# Fitting a nanobody to 5-formyltetrahydrofolate cyclo-ligase

This site on 5-formyltetrahydrofolate cyclo-ligase from Acidithiobacillus poses a mixed chemical problem. An arginine-rich helix presents positive charge, several strands present nonpolar side chains, and the loops combine aromatic rings with backbone groups available for hydrogen bonding. A binder has to accommodate these surfaces in a single pose.

Target sequence: MCGFPPVHQVLGVAGRTTIAGGFLFSETETADSSDPVSKGSLRRTMRQQRRTLSPQHLQQAALALSRQILQLSHYKKAQRIALYWPMQGEINPLPLMYHRLSRHKQFYLPVLSGSFAQKLRFAPFHGESRMRPNGFRIPEPQVAADLLMTPQDLDLLILPLVAFDTEGYRLGMGGGFYDRSLASISHRQHWQHPRLLGVGHAFQQLDRVPREPWDVPLSIICTDLACHRIMV

Starting nanobody: ELQLVESGGGLVQAGGSLTVSCAASGRDLEDFLTGWSRQAPGKERELVAGINFDDRTNYADTVKGRFTISRDNAKNTLYLQMNSLKPEDTAMYYCAALEWDYLGPSYYYWGQGTQVTVSG

Predicted starting complex, target first:
């Protein structure tokens, strides 16, 4: 009786009803008539759902996500790819780097680039990388500073989402600074603009994600159940 | 947006203990990488303790074993328990919250700080 029932037990096999499993299960969550739109409440809800995931479920979701991504032309063409270290039940993209179809690709992890700077930097990462936890105990590859990459140096960024919808809008953990920075850069695209791939568990799909007029939707979002291609 | 207010600083004798607190409002601390930084006179600000989304903690070598960071999500409050205090621990202590969005940092939030002075 303790605990939340397993997500797979209460979800049907649900392509387009992806949020239905999470929200059909909870009657209180179907009471969205007030449209609470609070990003804080959405983040709390998604954290709670992710915390119910067993290690076996997380591993199965990671492999399923990898199968979805490997079929994408954007992934097949990309050579320099940013991944992330999954935390708090985030869907795990790391199995991608060990697949035989990835053997010629270069992978990177985000690193802190100074104590107080707001800069996105990425370190080369492979199975033999020397790793050290940063000040927040997130593993980082130890590499010389001149090997760090910026987003413009990469072909594909794989972004962990908190929530998303079928129109390509997404919620992350932040206040939108990263989103606005990438949108501004896309209008001044160099020849090496990175493509963006949003990823998450299928249950993180909402009918509508809160958005601002300046938000730019993602063109593709993949889950453990499907990839959603949004009009480019 | 996120507001951070530290309290609990003061004067304490060497070898003593002190707890500083950071009350957050506007956003949930659980959505941030959170920690304590300090700045002693004439020195750069340094992160002395951090706690991540998985509740794993990390400490600077100079405080490891003496300081303990914790977060009470229900109270939206971050704590630093400081034991076996030394005069070199004298500093302004700042609550820090790092907004880590998608693949990296976007903004640091800071409180105004609380002074800890260790005499003797």
């Amino acid at each position: 009786m303790c605990g939340f029932p397993p997500v797979h037990q209460v979800l049907g096999v649900a392509g387009r009803t992806t949020i239905a499993g999470g929200f059909l299960f909870s009657e209180t969550e179907t009471a969205d008539s007030s449209d609470p739109v609070s990003k804080g409440s959405l983040r709390r809800t998604m954290r709670q759902q992710r915390r119910t995931l067993s290690p076996q479920h997380l591993q199965q979701a990671a492999l399923a996500l990898s199968r979805q991504i490997l079929q994408l032309s954007h992934y097949k063409k990309a050579q320099r790819i940013a991944l992330y270290w999954p935390m708090q039940g985030e869907i795990n993209p790391l199995p991608l780097m060990y697949h035989r179809l990835s053997r010629h690709k270069q992978f990177y992890l985000p690193v802190l680039s100074g104590s107080f700077a707001q800069k996105l930097r990425f370190a080369p990462f492979h199975g033999e990388s020397r790793m050290r936890p940063n000040g927040f105990r997130i593993p980082e590859p130890q590499v010389a500073a001149d090997l760090l990459m910026t987003p413009q140096d990469l072909d594909l960024l794989i972004l962990p989402l908190v929530a998303f919808d079928t129109e390509g809008y997404r919620l992350g953990m932040g206040g939108g600074f990263y989103d606005r920075s990438l949108a501004s850069i896309s209008h001044r695209q160099h020849w090496q603009h990175p493509r963006l791939l949003g990823v998450g568990h299928a249950f993180q799909q909402l009918d509508r994600v809160p958005r601002e007029p300046w938000d730019v939707p993602l063109s593709i979002i993949c889950t453990d159940l499907a990839c959603h291609r949004i009009m480019v | 947006e996120l507001q951070l207010v530290e309290s609990g600083g003061g004067l304490v004798q060497a070898g003593g203990s002190l707890t500083v607190s950071c009350a957050a409002s506007g956003r949930d601390l659980e959505d941030f990488l959170t920690g304590w930084s300090r700045q002693a006179p004439g020195k750069e600000r340094e992160l002395v303790a951090g706690i991540n989304f998985d509740d794993r903690t990390n400490y600077a070598d100079t405080v490891k074993g003496r300081f303990t960071i914790s977060r009470d999500n229900a109270k939206n409050t971050l704590y630093l328990q400081m034991n076996s205090l030394k005069p070199e621990d004298t500093a302004m202590y700042y609550c820090a919250a790092l907004e880590w969005d998608y693949l990296g940092p976007s903004y640091y939030y800071w409180g105004q700080g609380t002074q800890v002075t260790v005499s003797g």

Residues are numbered sequentially along each chain, without an antibody numbering scheme. Each step makes one or two swaps in the current lead, initially the starting nanobody, and is judged against it. All structures and outcomes here are computed predictions, untested by experiment.

## Glu99→His and Asp101→His

Swapping both CDR3 acids for histidine is disfavored by the calculation. Glu99 hydrogen-bonds to the target backbone at Gly175, and Asp101 at Met173 and Gly174. These bonds disappear as the pose shifts: His99 rests against target Met173, while His101 meets target Tyr84 and Pro160 and bonds to Glu90. The new contacts apparently fail to repay the loss.

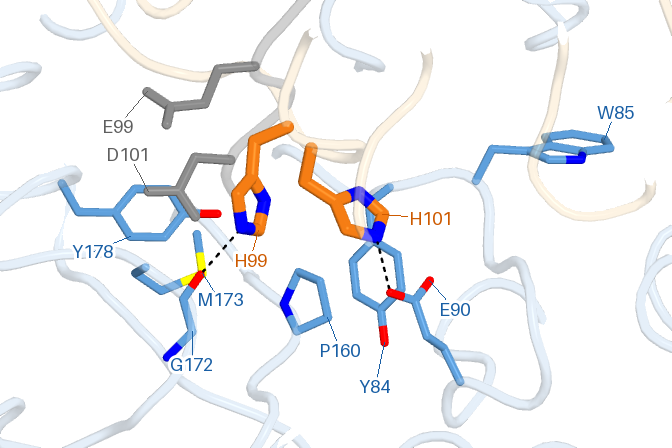
Glu99→His and Asp101→His, with old side chains in gray, new ones in orange, and target residues including Tyr84, Glu90 and Met173 in blue. In every panel, a dashed line is a polar contact in that particular model; only those that persist from model to model count as bonds in the text.

## Ser106→Asn

This CDR3 swap is predicted to boost binding greatly, and the variant becomes the current lead. Ser106 lies against target Phe177, whereas Asn106, in a shifted pose, forms a backbone-to-backbone hydrogen bond with target Gln118. Since that bond does not use the side chain, asparagine may act by favoring a different loop conformation.

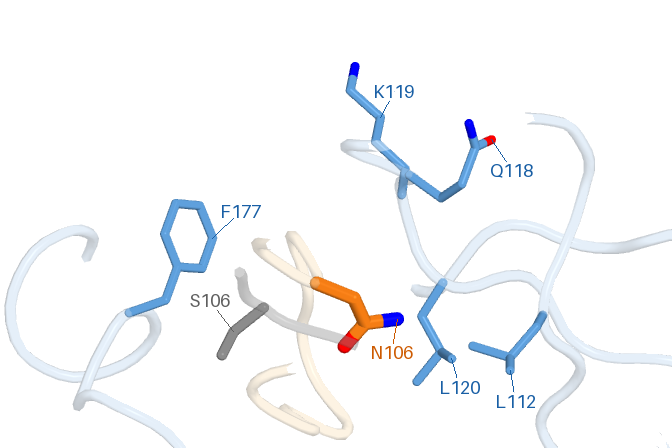
Ser106→Asn with target Gln118, Lys119 and Phe177.

## Leu103→Ile and Tyr108→Trp

The pair outperforms the current lead in silico, and both swaps are carried forward. In CDR3, Ile103 keeps leucine's contacts with target Leu157 and Leu196 and trades Tyr178 for Leu159, a setting suited to an aliphatic group. Trp108 keeps tyrosine's contact with target Phe116, reaches Phe136, and hydrogen-bonds to the backbone of Phe116 and Ala117. Either swap, or both, could supply the gain.

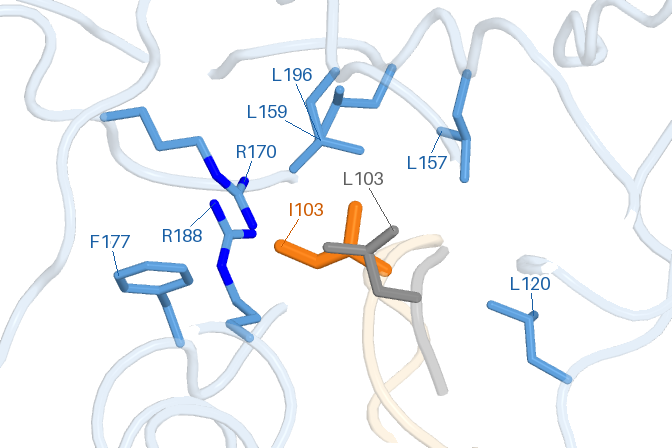
Leu103→Ile with target Leu157, Leu159 and Leu196.

## Gly50→Ser and Asn52→Tyr

With these CDR2 swaps the nanobody is far less likely to bind, by the model. In the current lead, Gly50 grazes target Gly135 and Phe136, and Asn52 hydrogen-bonds to the target backbone at Phe136 and Arg137. The variant cannot be placed reliably, so crowding and lost bonds are only plausible explanations.

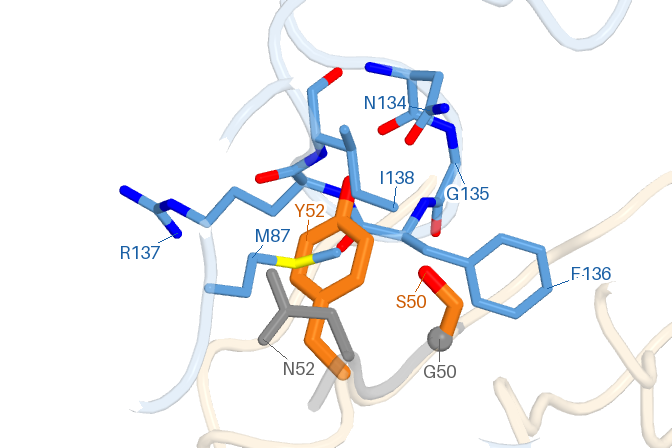
Gly50→Ser and Asn52→Tyr laid onto the earlier design's pose, with target Gly135, Phe136 and Arg137.

## Leu98→Ile and Glu99→Ser

The calculation strongly disfavors this CDR3 pair. Leu98 contacts target Leu112, while Ile98 meets Phe136 instead. Glu99, which in the current lead lies along target Gly175 and bonds to the backbone of Gly176, gives way to a serine that only brushes Gly174. Serine may be too short to engage this loop, although the two effects are not separated.

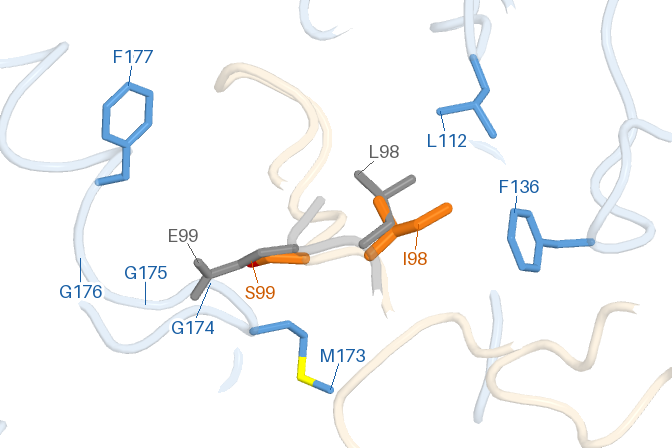
Leu98→Ile and Glu99→Ser with target Leu112, Phe136 and Gly174 to Gly176.

## Phe53→Tyr

Adding a hydroxyl to this CDR2 ring leaves predicted binding about the same, and Phe53 stays. Both residues contact target Met87 and Met173 and bond through their own backbone to Gln88, against which tyrosine also rests. Elsewhere, added hydrogen bonds accompany a lost salt bridge between binder Asp31 and target Arg43. The shared ring seems to be what counts.

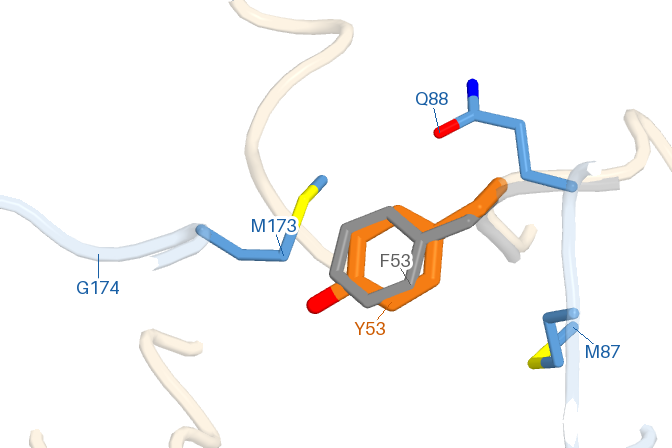
Phe53→Tyr with target Met87, Gln88 and Met173.

## Asn52→Asp

Turning this amide into a carboxylate is predicted to diminish binding sharply. Asp52 still touches target Met87 but loses the contact with Phe136 and the bonds to the backbone of Phe136 and Arg137. The two side chains are nearly the same size, so the likely cause is chemical: asparagine can donate hydrogen bonds to backbone carbonyls, and charged aspartate cannot.

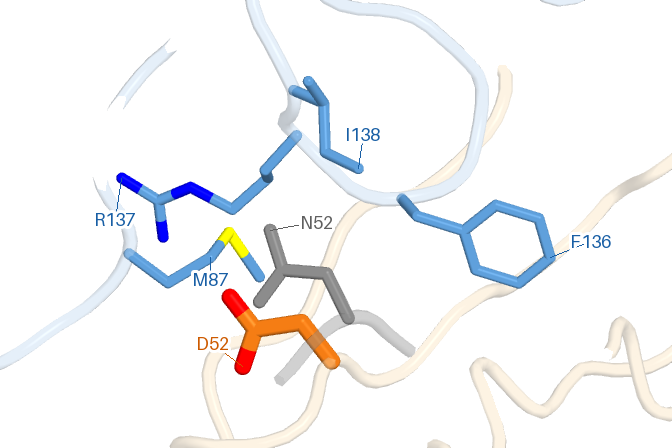
Asn52→Asp with target Met87, Phe136 and Arg137.

## Ile103→Phe and Trp108→Tyr

This combination underperforms badly in silico. Phe103 keeps target Leu196 but leaves Leu157 and Leu159 for Pro151, Tyr178, Trp191 and Pro194, suggesting that the ring does not fit where isoleucine sits. Tyr108 retains target Phe116 but gives up Phe136 and tryptophan's bonds to the target backbone. Both swaps may contribute.

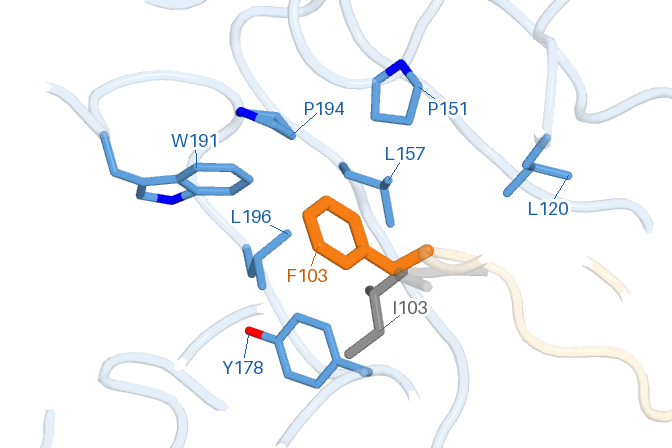
Ile103→Phe with target Leu157, Tyr178, Trp191 and Leu196.

## Asn58→Lys and Tyr102→Glu

By the model, these two charged residues make the nanobody less likely to bind. In CDR2, Lys58 stays beside target Gly135 and Arg137 but lacks asparagine's bond to the backbone of Asn134. In CDR3, Glu102 gains a salt bridge with target Arg170 while losing tyrosine's contacts with Tyr84 and Pro110. The ion pair may not cover the cost of placing a charge beside target Leu159 and Pro160, though the lysine could also be responsible.

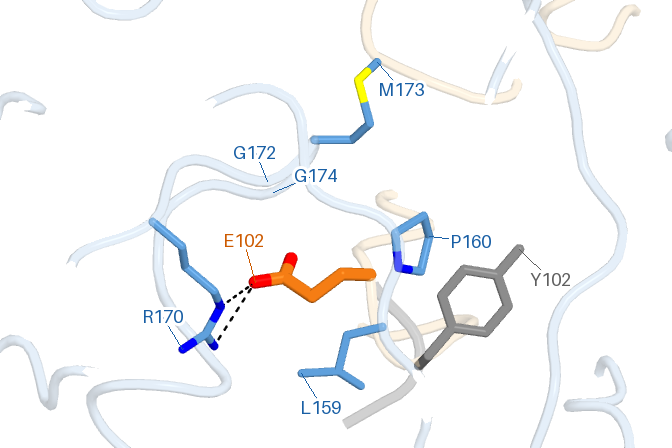
Tyr102→Glu, with the old binder laid onto the new pose, beside target Leu159, Pro160 and Arg170.

## Asp31→Gly and Glu99→Arg

Replacing these two acids is heavily disfavored by the calculation. Asp31 in CDR1 forms salt bridges with target Arg43 and Arg47, which glycine cannot make. Arg99 lies against target Phe177 and lacks glutamate's bond to Gly176. Both swaps also make the binder more positive, which probably suits an arginine-rich site poorly.

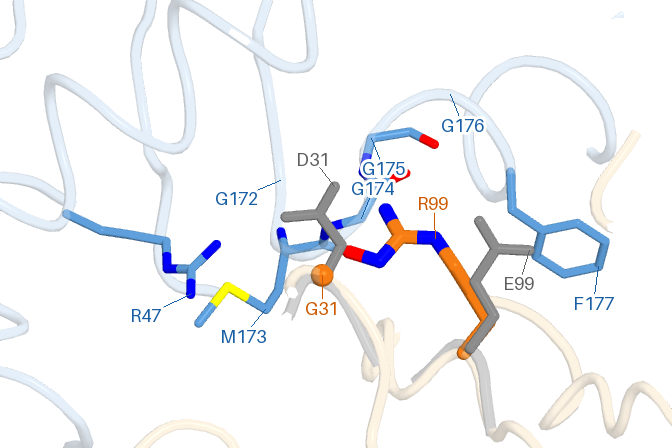
Asp31→Gly and Glu99→Arg with target Arg47, Gly176 and Phe177.

## Asn52→Met

Methionine here is predicted to diminish binding severely. No dependable pose emerges, so its contacts are unknown. Its side chain cannot reproduce asparagine's hydrogen bonds to the target backbone at Phe136 and Arg137, and the result, like that for aspartate, points to a need for a compact donor.

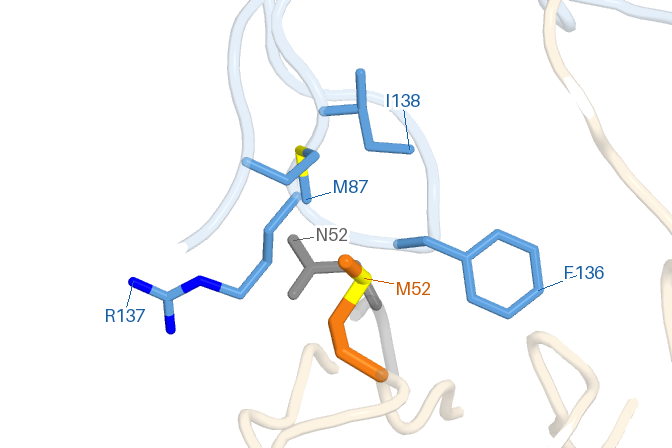
Asn52→Met with target Met87, Phe136 and Arg137.

## Phe53→Leu and Glu99→Asp

These two smaller side chains underperform by a wide margin in silico. Leu53 keeps target Met173 but loses Met87, and Asp99 touches target Gly174 without bonding to Gly176. Binder Glu30 also loses its salt bridges with target Arg47 and Arg51. Preserving nonpolar character and charge is not enough here, perhaps because reach matters at one or both positions.

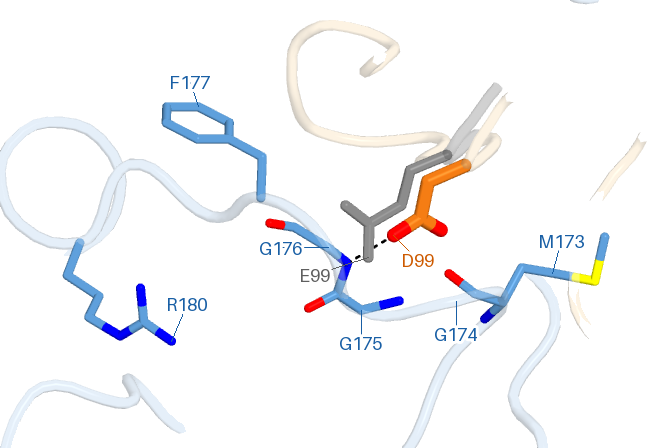
Glu99→Asp with target Gly174, Gly175 and Gly176.

## Asp101→Ser and Tyr107→Met

The model rates this CDR3 variant much less likely to bind. In the current lead, Asp101 makes only glancing contacts and Tyr107 has no consistent partner. Ser101 gains a hydrogen bond to target Asp179 and Met107 meets target Arg180, so the local contacts do not explain the decline. The cost may lie in a shift of pose, which separates binder Asn52 from target Met87 and binder Tyr102 from target Tyr84.

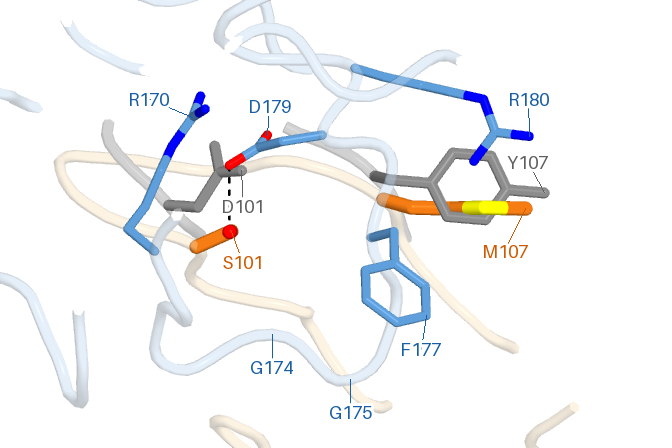
Asp101→Ser and Tyr107→Met with target Arg170, Asp179 and Arg180.

## Phe53→Trp

The larger ring is strongly disfavored by the calculation. Trp53 retains the backbone hydrogen bond to target Gln88 but loses phenylalanine's contacts with Met87 and Met173. Given that tyrosine is tolerated, these methionines appear to accommodate a single ring better than a fused pair.

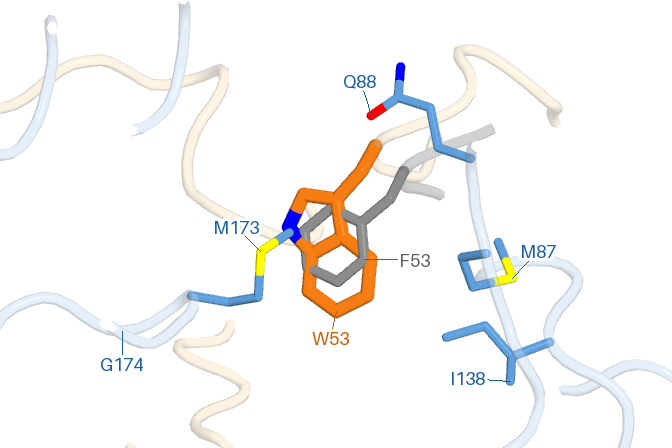
Phe53→Trp with target Met87, Gln88 and Met173.

## Asp54→Phe and Tyr107→Lys

Together these swaps are predicted to diminish binding substantially. In CDR2, Phe54 contacts target Met87, Gln88 and Met173 but forfeits aspartate's bond to the Gln88 backbone. Lys107, replacing a largely unengaged tyrosine, only skims target Arg180. The pose shifts and binder Glu30 loses its salt bridge with target Arg47, so lost polar contacts may outweigh the added nonpolar ones.

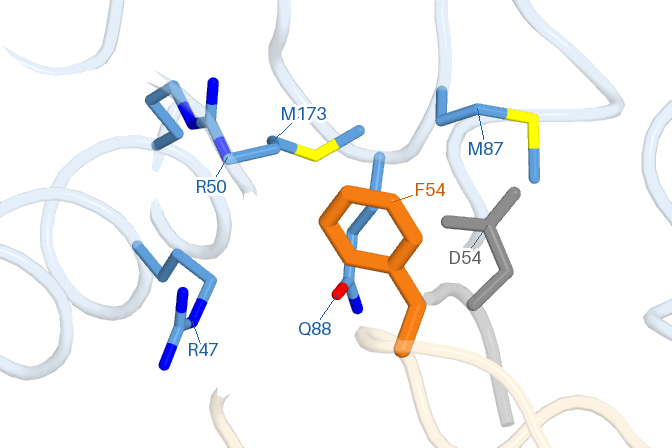
Asp54→Phe with target Met87, Gln88 and Met173.

## Thr34→Arg and Asn58→Ser

This pair performs about level with the current lead in silico and is not carried forward. Position 34 in CDR1 scarcely reaches target Phe136 with either side chain. Ser58 keeps the contacts with target Gly135, Phe136 and Arg137 without asparagine's bond to Asn134, which suggests that this bond is dispensable.

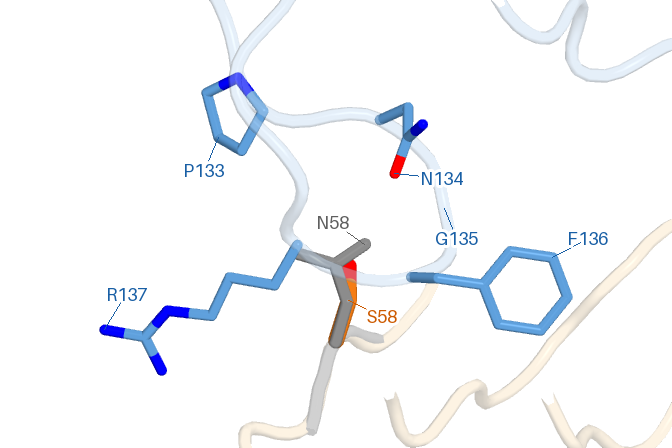
Asn58→Ser with target Asn134, Gly135, Phe136 and Arg137.

## Asn58→Arg and Asp101→Tyr

With these bulkier residues, binding is far less likely by the model. Asn58 normally lies along the target from Asn134 to Arg137, and Asp101 sits loosely near target Leu159, Arg170 and Phe177. Crowding at either place is possible, but the variant yields no trustworthy structure from which to judge.

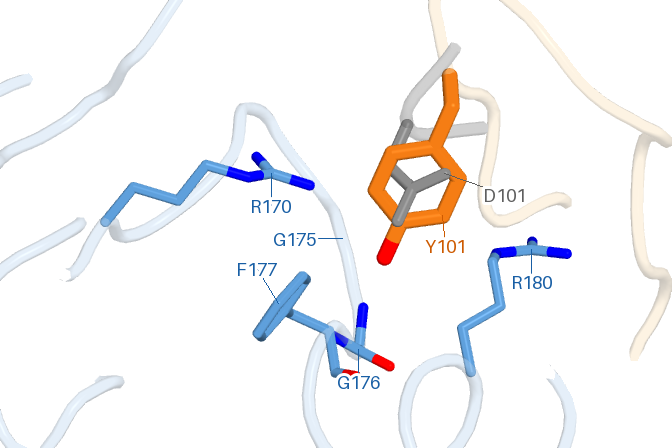
Asp101→Tyr laid onto the earlier design's pose, with target Arg170, Phe177 and Arg180.

## What this target wants from a binder

The best design of the series carries Ser106→Asn, Leu103→Ile and Tyr108→Trp. It far outperforms the starting nanobody in silico, and its interface is predicted with confidence.

Final sequence: ELQLVESGGGLVQAGGSLTVSCAASGRDLEDFLTGWSRQAPGKERELVAGINFDDRTNYADTVKGRFTISRDNAKNTLYLQMNSLKPEDTAMYYCAALEWDYIGPNYWYWGQGTQVTVSG

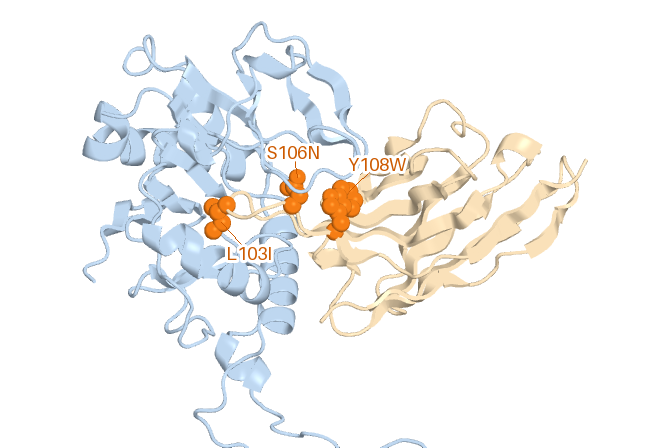
The final complex, with the target in pale blue, the binder in pale orange, and side chains that differ from the start as orange spheres.

In CDR3, the predictions favor asparagine at 106, bonded to the target backbone at Ala117 and Gln118. As a pair, they also favor isoleucine at 103, among target Leu157, Leu159 and Leu196, and tryptophan at 108, against target Phe116 and Phe136. They support keeping Glu99 beside the target's glycine-rich loop and Tyr102 against target Tyr84 and Pro110, although neither position is varied alone.

In CDR2, the calculations favor a small amide at 52 to bond with the target backbone, and a single aromatic ring at 53 against target Met87 and Met173. In CDR1, the modelled interface pairs Asp28, Glu30 and Asp31 with the target's helical arginines, which argues for retaining these acids.

The clearest swaps to avoid, by these predictions, are aspartate or methionine at 52 and tryptophan at 53. Paired swaps also caution against a ring at 54 or 103 and against removing the acid at 31 or 99. A new salt bridge or extra nonpolar contact is no assurance of better predicted binding when established contacts are lost along the way.